Biochemist: Which surface does this antibody Fv cover on its target, a Sphingomonadales ribosome-associated heat shock protein implicated in recycling the 50S subunit?

The target sequence is: MRLDRLLVYLRLARTRSRACAFIEEGHIRLNGRHVRRAKEEIGIGDILVLPWGDGVRIIEILSLPDRRGPPGMARSHYRELDRSAQSAIAPNQTDD

The starting Fv is: VH: EVQLLESGGGLVQPGGSLRLSCAASGFTSSLFGMNWVRQAPGKGLEWVSSIYKSDGSTYYADSVKGRFTISRDNSKNTLYLQMNSLRAEDTAVYYCAGGDIAGYMDVWGQGTTVTVSS VL: DIQMTQSPSSLSASVGDRVTITCRSSQRVLIWLNWYQQKPGKAPKLLIFVASQLHSGVPSRFRGSGSETDFTLTISGLQPEDSATYYCQQDFSDLETFGGGTKVEIK

Structural biologist: It covers a polar stretch from E25 to R36, hydrophobic strand residues including I47, V49, P51 and V56, and loops around D54 and R83. Target residues have no prefix, H: and L: mark the heavy and light chains, and numbering is sequential along each chain. All structures and binding outcomes here come from a prediction model, not from measurement.

Biochemist: The starting design is our template, the best so far, against which a candidate is judged. What about the replacements H:S29D, H:I101V and L:L95V? Only H:I101, in CDR-H3, has steady contacts, with N31, I47 and V49.

Structural biologist: Together they are expected to enhance affinity, making this the template. The pose shifts, H:V101 meets I47, V49 and I58, and H:F32 reaches N31. The shorter valine may fit the hydrophobic strands better, but the credit is shared, although the other new residues make no steady contact.

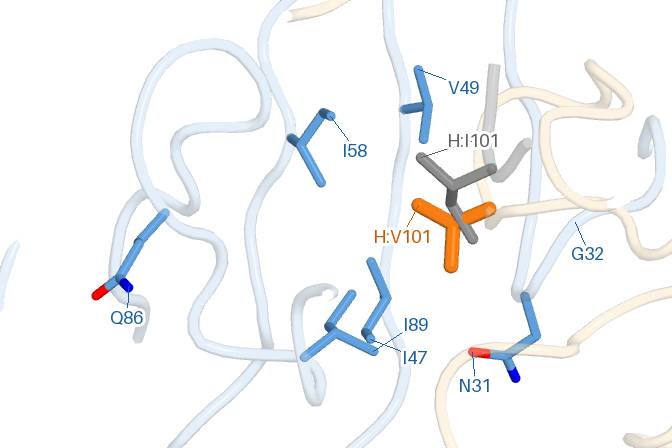
H:I101V near I47, V49 and I58, with the old side chain gray, the new one orange and target residues blue. Each close-up shows one of several predicted models, with close polar atoms joined by dashes; a bond that most other predictions lack is treated as absent in the text.

Biochemist: What does H:Y104A do? That CDR-H3 tyrosine only grazes R83.

Structural biologist: This replacement is expected to enhance affinity and joins the template. Alanine makes no steady contact, the pose shifts, and L:S52 loses its hydrogen bond to the D54 backbone. Removing the ring may let the Fv settle better, though no new contact explains the gain.

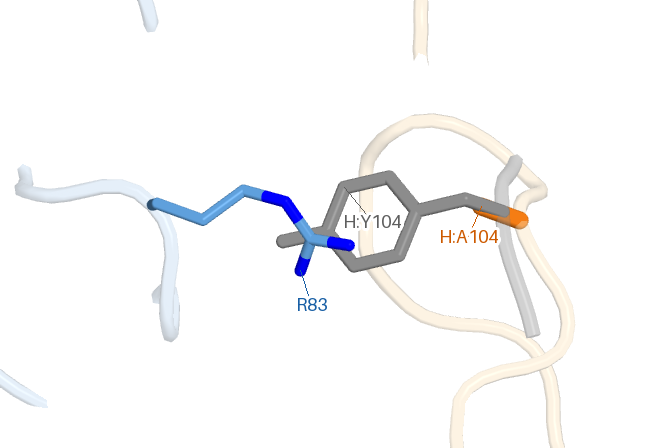
H:Y104A beside R83.

Biochemist: Take H:F32Y with H:D100T. In CDR-H1, H:F32 rests against N31 and I47, while H:D100 in CDR-H3 brushes G32.

Structural biologist: Predicted affinity is about unchanged, so the template stays. The tyrosine keeps those partners and adds I89, and the threonine meets Q86. Extra contacts at the edge of the site apparently bring no net benefit.

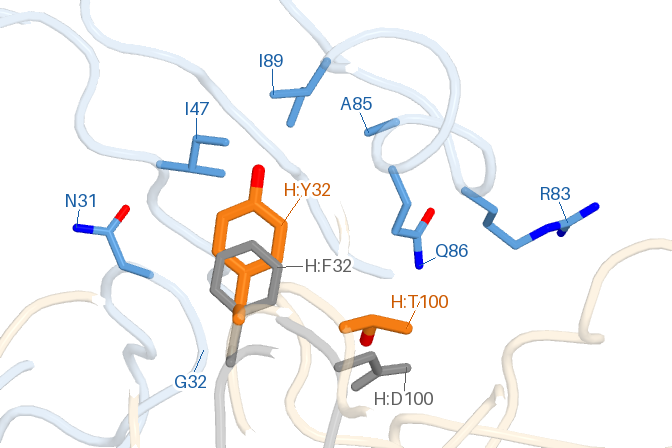
H:F32Y and H:D100T with N31, I47, Q86 and I89.

Biochemist: And H:Y52H, where a CDR-H2 tyrosine lies against G32 and R33?

Structural biologist: I expect similar affinity, and the tyrosine stays. Histidine loses G32 but still contacts R33, so a smaller flat ring may serve as well against that arginine.

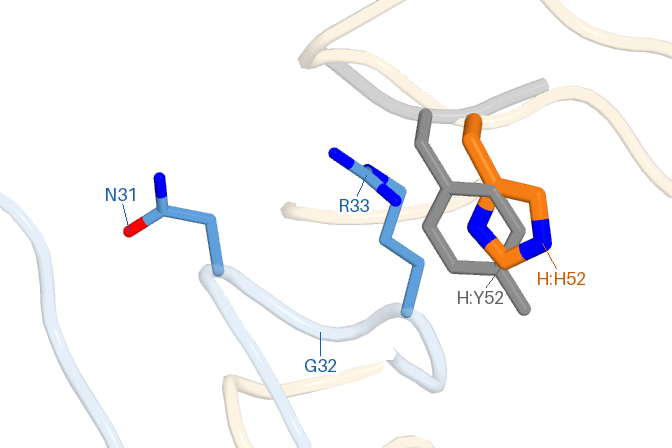
H:Y52H near G32 and R33.

Biochemist: Suppose we combine L:F49M and L:F92G. Framework residue L:F49 touches R83. In CDR-L3, L:F92 leans on G26 and R36, and its backbone hydrogen-bonds to H34 and R36.

Structural biologist: The pair is expected to leave affinity much as it is and isn't kept. Methionine still touches R83, glycine retains only the backbone bond to R36, and L:W32 loses H27. Neither phenyl ring seems essential.

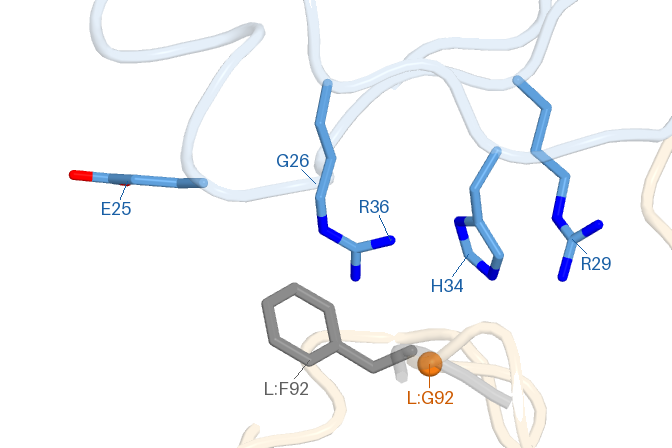
L:F92G with G26, H34 and R36.

Biochemist: How about H:G33S with L:F92H? The CDR-H1 glycine has no steady contact, and L:F92 has the partners just described.

Structural biologist: Enhanced affinity is expected, and both enter the template. Histidine keeps the backbone bonds to H34 and R36 without the phenylalanine's packing. H:S33 makes no steady contact, and H:V101 loses a backbone bond to G32. A polar ring might suit this polar edge, or serine might steady its loop, but the contacts don't settle it.

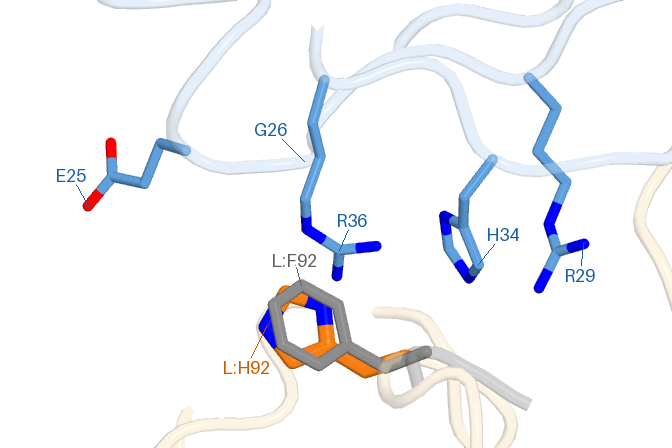
L:F92H with G26, H34 and R36.

Biochemist: Consider H:D100N, L:F49V and L:L54M. H:D100 skims G32, L:F49 touches R83, and the backbone of L:L54 in CDR-L2 hydrogen-bonds to R83.

Structural biologist: No real change in affinity is predicted, so the template stands. Both light-chain positions let go of R83, while asparagine lightly touches G32 and R83. Those light-chain contacts probably contribute little.

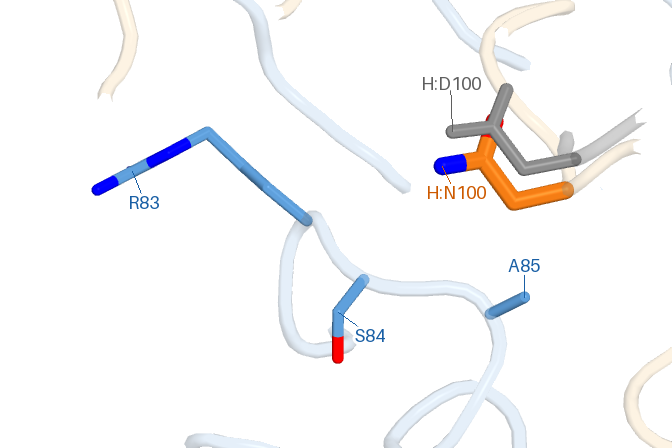
H:D100N near R83, S84 and A85.

Biochemist: What follows from H:S30G and L:L54T? The CDR-H1 serine brushes Q86, and L:L54 has its backbone bond to R83.

Structural biologist: This candidate is expected to bind about as well and is set aside. Neither new residue holds a steady contact, though H:F32 gains G32. Again, the bond to R83 looks dispensable.

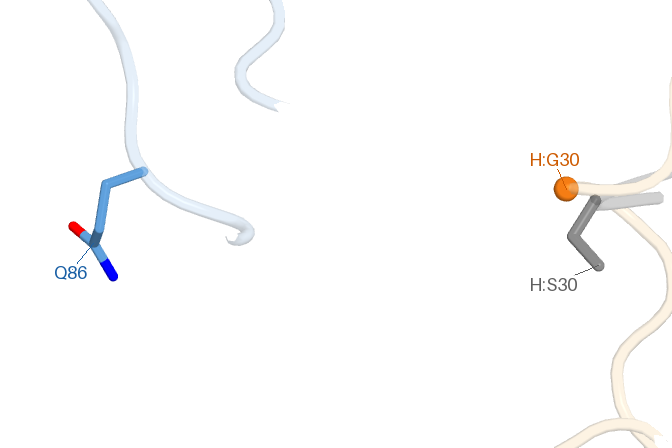
H:S30G near Q86.

Biochemist: Now H:Y52D with L:S93A. The tyrosine covers G32 and R33, and the CDR-L3 serine grazes R36.

Structural biologist: That combination is expected to reduce affinity, so we keep the template. Aspartate hardly reaches R33, and alanine has no steady contact. L:W32 gains V49, but H:S54 loses N31 and H:D55 stops packing against R33. Since histidine is tolerated, I suspect R33 favors a ring here over a short acid, although L:S93A could contribute.

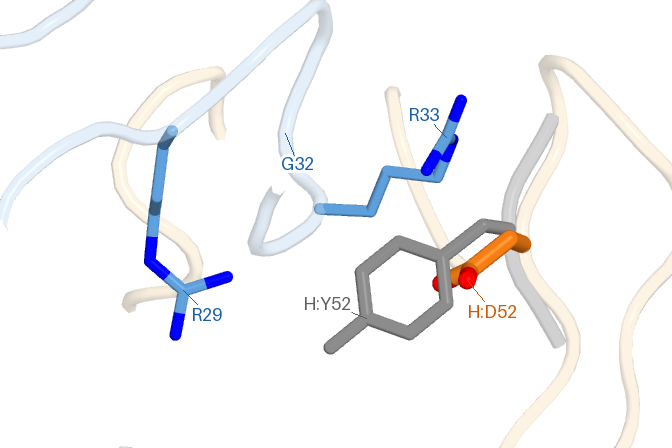
H:Y52D near G32 and R33.

Biochemist: What of H:G103F, L:L30M and L:D91H? H:G103 in CDR-H3 skims R29 and G32, and L:L30 in CDR-L1 touches H27. L:D91 in CDR-L3 forms a salt bridge with R29 and backbone hydrogen bonds to R29 and H34.

Structural biologist: They are expected to reduce affinity sharply, and none is kept. Methionine retains H27, phenylalanine meets R83, and H:D100 gains a salt bridge there. Histidine still hydrogen-bonds to R29, but the salt bridge and H34 bond vanish, as does H:A102's backbone bond to R29. Lost charge pairing, added bulk or both may disrupt this network.

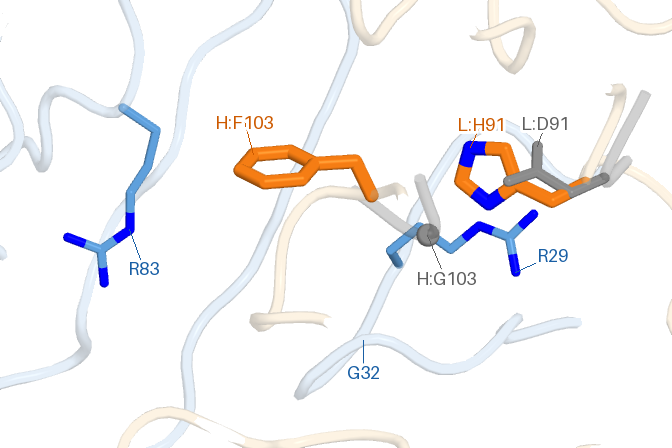
L:D91H and H:G103F with R29, G32 and R83.

Biochemist: Another candidate has H:F27L, H:Y52F and H:D100E. H:F27 in CDR-H1 touches Q86, H:Y52 covers G32 and R33, and H:D100 brushes G32.

Structural biologist: Affinity should hold roughly level in the prediction, leaving the template as it is. Leucine loses Q86, glutamate grazes R83, and H:V101 loses I47. H:F52 keeps both of the tyrosine's partners, suggesting that the ring matters more than the hydroxyl.

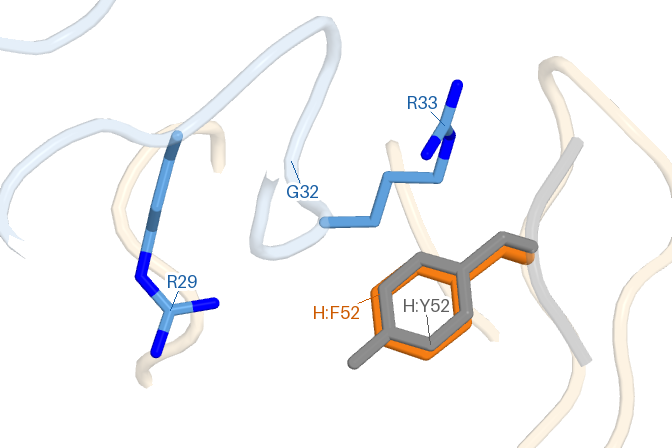
H:Y52F near G32 and R33.

Biochemist: And H:G103W with L:D91N? The glycine lies lightly against R29 and G32, while the aspartate bonds to R29 and H34.

Structural biologist: A large reduction in affinity is expected, so neither goes forward. Tryptophan finds no steady partner, asparagine keeps only the backbone bond to R29, and heavy-chain contacts with N31, A85 and Q86 are lost. Asparagine resembles aspartate without its charge, which may implicate the salt bridge, but bulk at H:103 again confounds that reading.

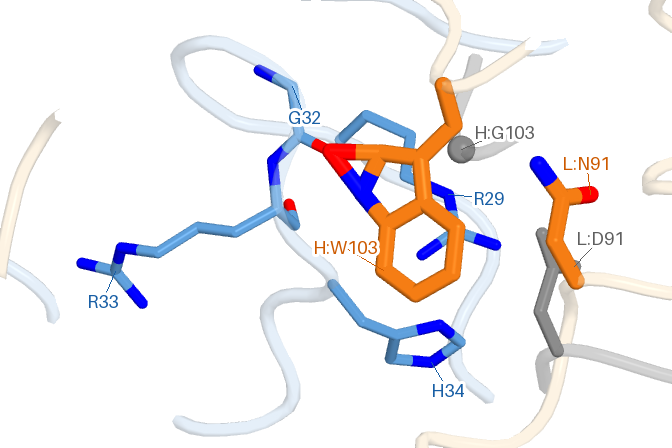
H:G103W and L:D91N with R29, G32 and H34.

Biochemist: What if H:F32Y accompanies L:I31R? H:F32 now touches N31, I47 and A85, and L:I31 in CDR-L1 rests on P51.

Structural biologist: Expected affinity stays about the same, and so does the template. Arginine keeps P51 and hydrogen-bonds to the G53 and G55 backbones, and H:S54 gains a bond to R33, but tyrosine retains only N31. The new polar bonds may merely offset lost packing.

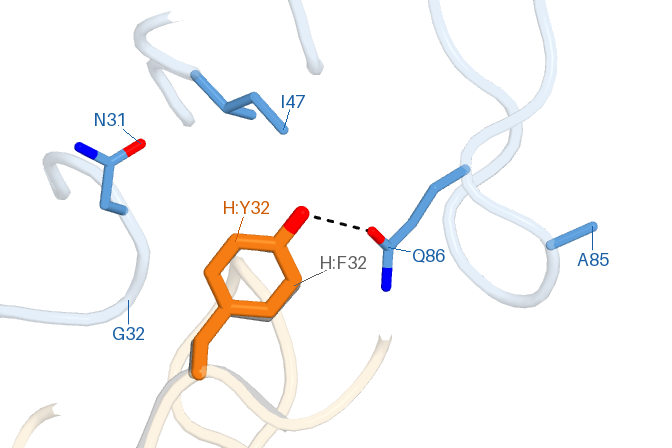
H:F32Y with N31, I47 and A85.

Biochemist: How do H:G99S and H:A102T fare in CDR-H3? The glycine has no steady contact, and the alanine's backbone hydrogen-bonds to R29.

Structural biologist: The pair is expected to enhance affinity and is carried forward. Threonine keeps that bond, and serine makes no steady contact. Elsewhere, H:D100 gains a salt bridge with R83, H:S30 meets S84 and H:F32 meets G32, while packing is lost between H:V101 and I47 and between H:D55 and R33. The replacements may act indirectly, by shaping the loop.

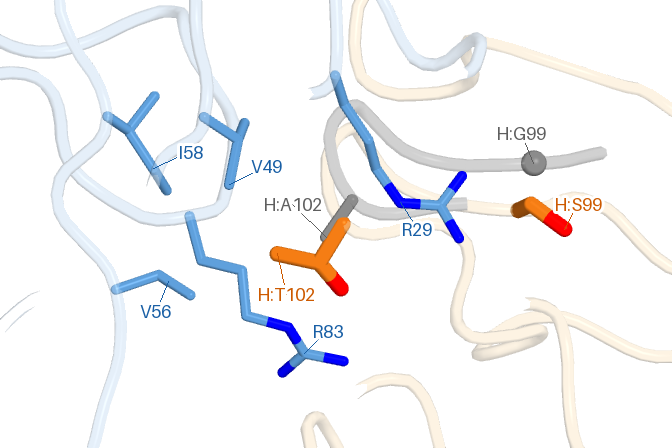
H:A102T and H:G99S with R29, V49 and R83.

Biochemist: Consider H:V101W with H:G103Q. The valine sits against V49, I58 and A85, and the glycine grazes R29.

Structural biologist: These are expected to reduce affinity greatly, and the template stays. Tryptophan contacts I47, I58 and L81 through R83, with a backbone bond to G32, and glutamine presses against R29. Meanwhile, CDR-H1 loses contacts with G32, S84 and Q86. The added bulk probably displaces neighboring contacts, though either replacement could be responsible.

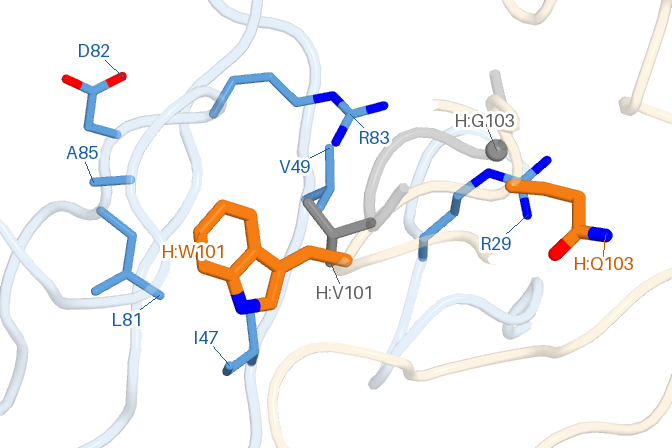
H:V101W and H:G103Q with R29, I47, V49 and R83.

Biochemist: And H:V101L alone, starting from the same contacts with V49, I58 and A85?

Structural biologist: Little difference in affinity is predicted, so valine remains. Leucine touches N31, I47, R83 and A85 and makes a backbone bond to R83, while CDR-H1 loses contacts with N31, G32 and Q86. A moderately larger aliphatic residue seems to trade some contacts for others.

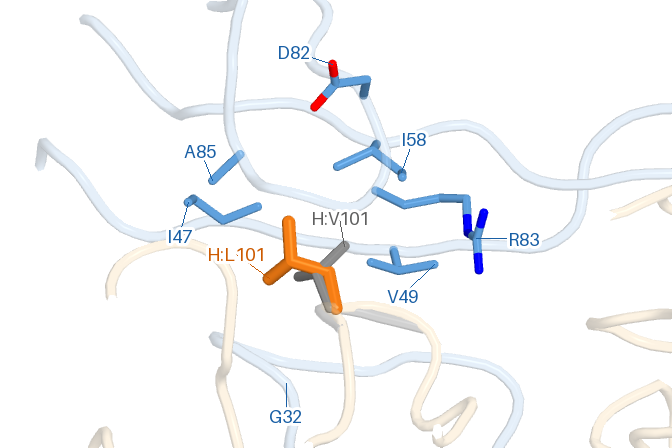
H:V101L with I47, V49, I58, R83 and A85.

Biochemist: Which design is best overall?

Structural biologist: The one carrying H:S29D, H:G33S, H:G99S, H:I101V, H:A102T, H:Y104A, L:F92H and L:L95V. Its interface is confidently modelled, and it is expected to enhance affinity greatly over the start.

Its sequence is: VH: EVQLLESGGGLVQPGGSLRLSCAASGFTDSLFSMNWVRQAPGKGLEWVSSIYKSDGSTYYADSVKGRFTISRDNSKNTLYLQMNSLRAEDTAVYYCAGSDVTGAMDVWGQGTTVTVSS VL: DIQMTQSPSSLSASVGDRVTITCRSSQRVLIWLNWYQQKPGKAPKLLIFVASQLHSGVPSRFRGSGSETDFTLTISGLQPEDSATYYCQQDHSDVETFGGGTKVEIK

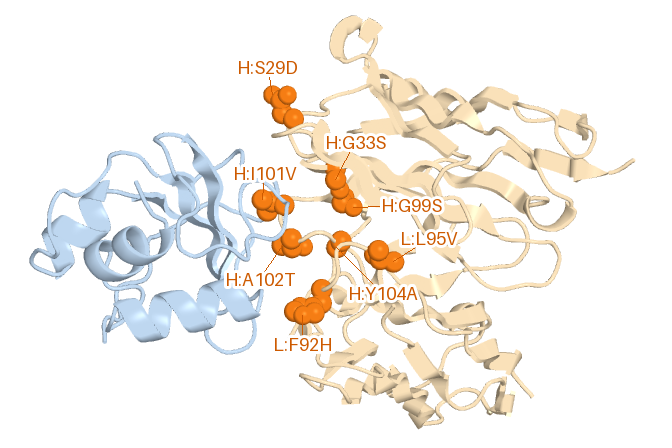
The whole final complex, with the target pale blue, the binder pale orange and side chains that differ from the start as orange spheres.

Biochemist: So what does this target want from a binder?

Structural biologist: The predictions favor a network around R29, with an acidic L:D91, the backbone of H:102, and L:W32 lying across H27, R29 and H34. The backbone of L:92 holds H34 and R36 without needing phenylalanine. R33 suits a ring at H:52 alongside acidic H:D55, and the hydrophobic strands suit a modest aliphatic residue at H:101. H:D100 and H:D106 pair with R83, though the former's bridge also appears in a much poorer candidate.

They also favor alanine over tyrosine at H:104 and keeping glycine at H:103. Avoid combining bulk at H:103 with a neutral L:91 or tryptophan at H:101, and be wary of aspartate at H:52, remembering that none of these is tested alone. Extra contacts by themselves do not reliably raise predicted affinity.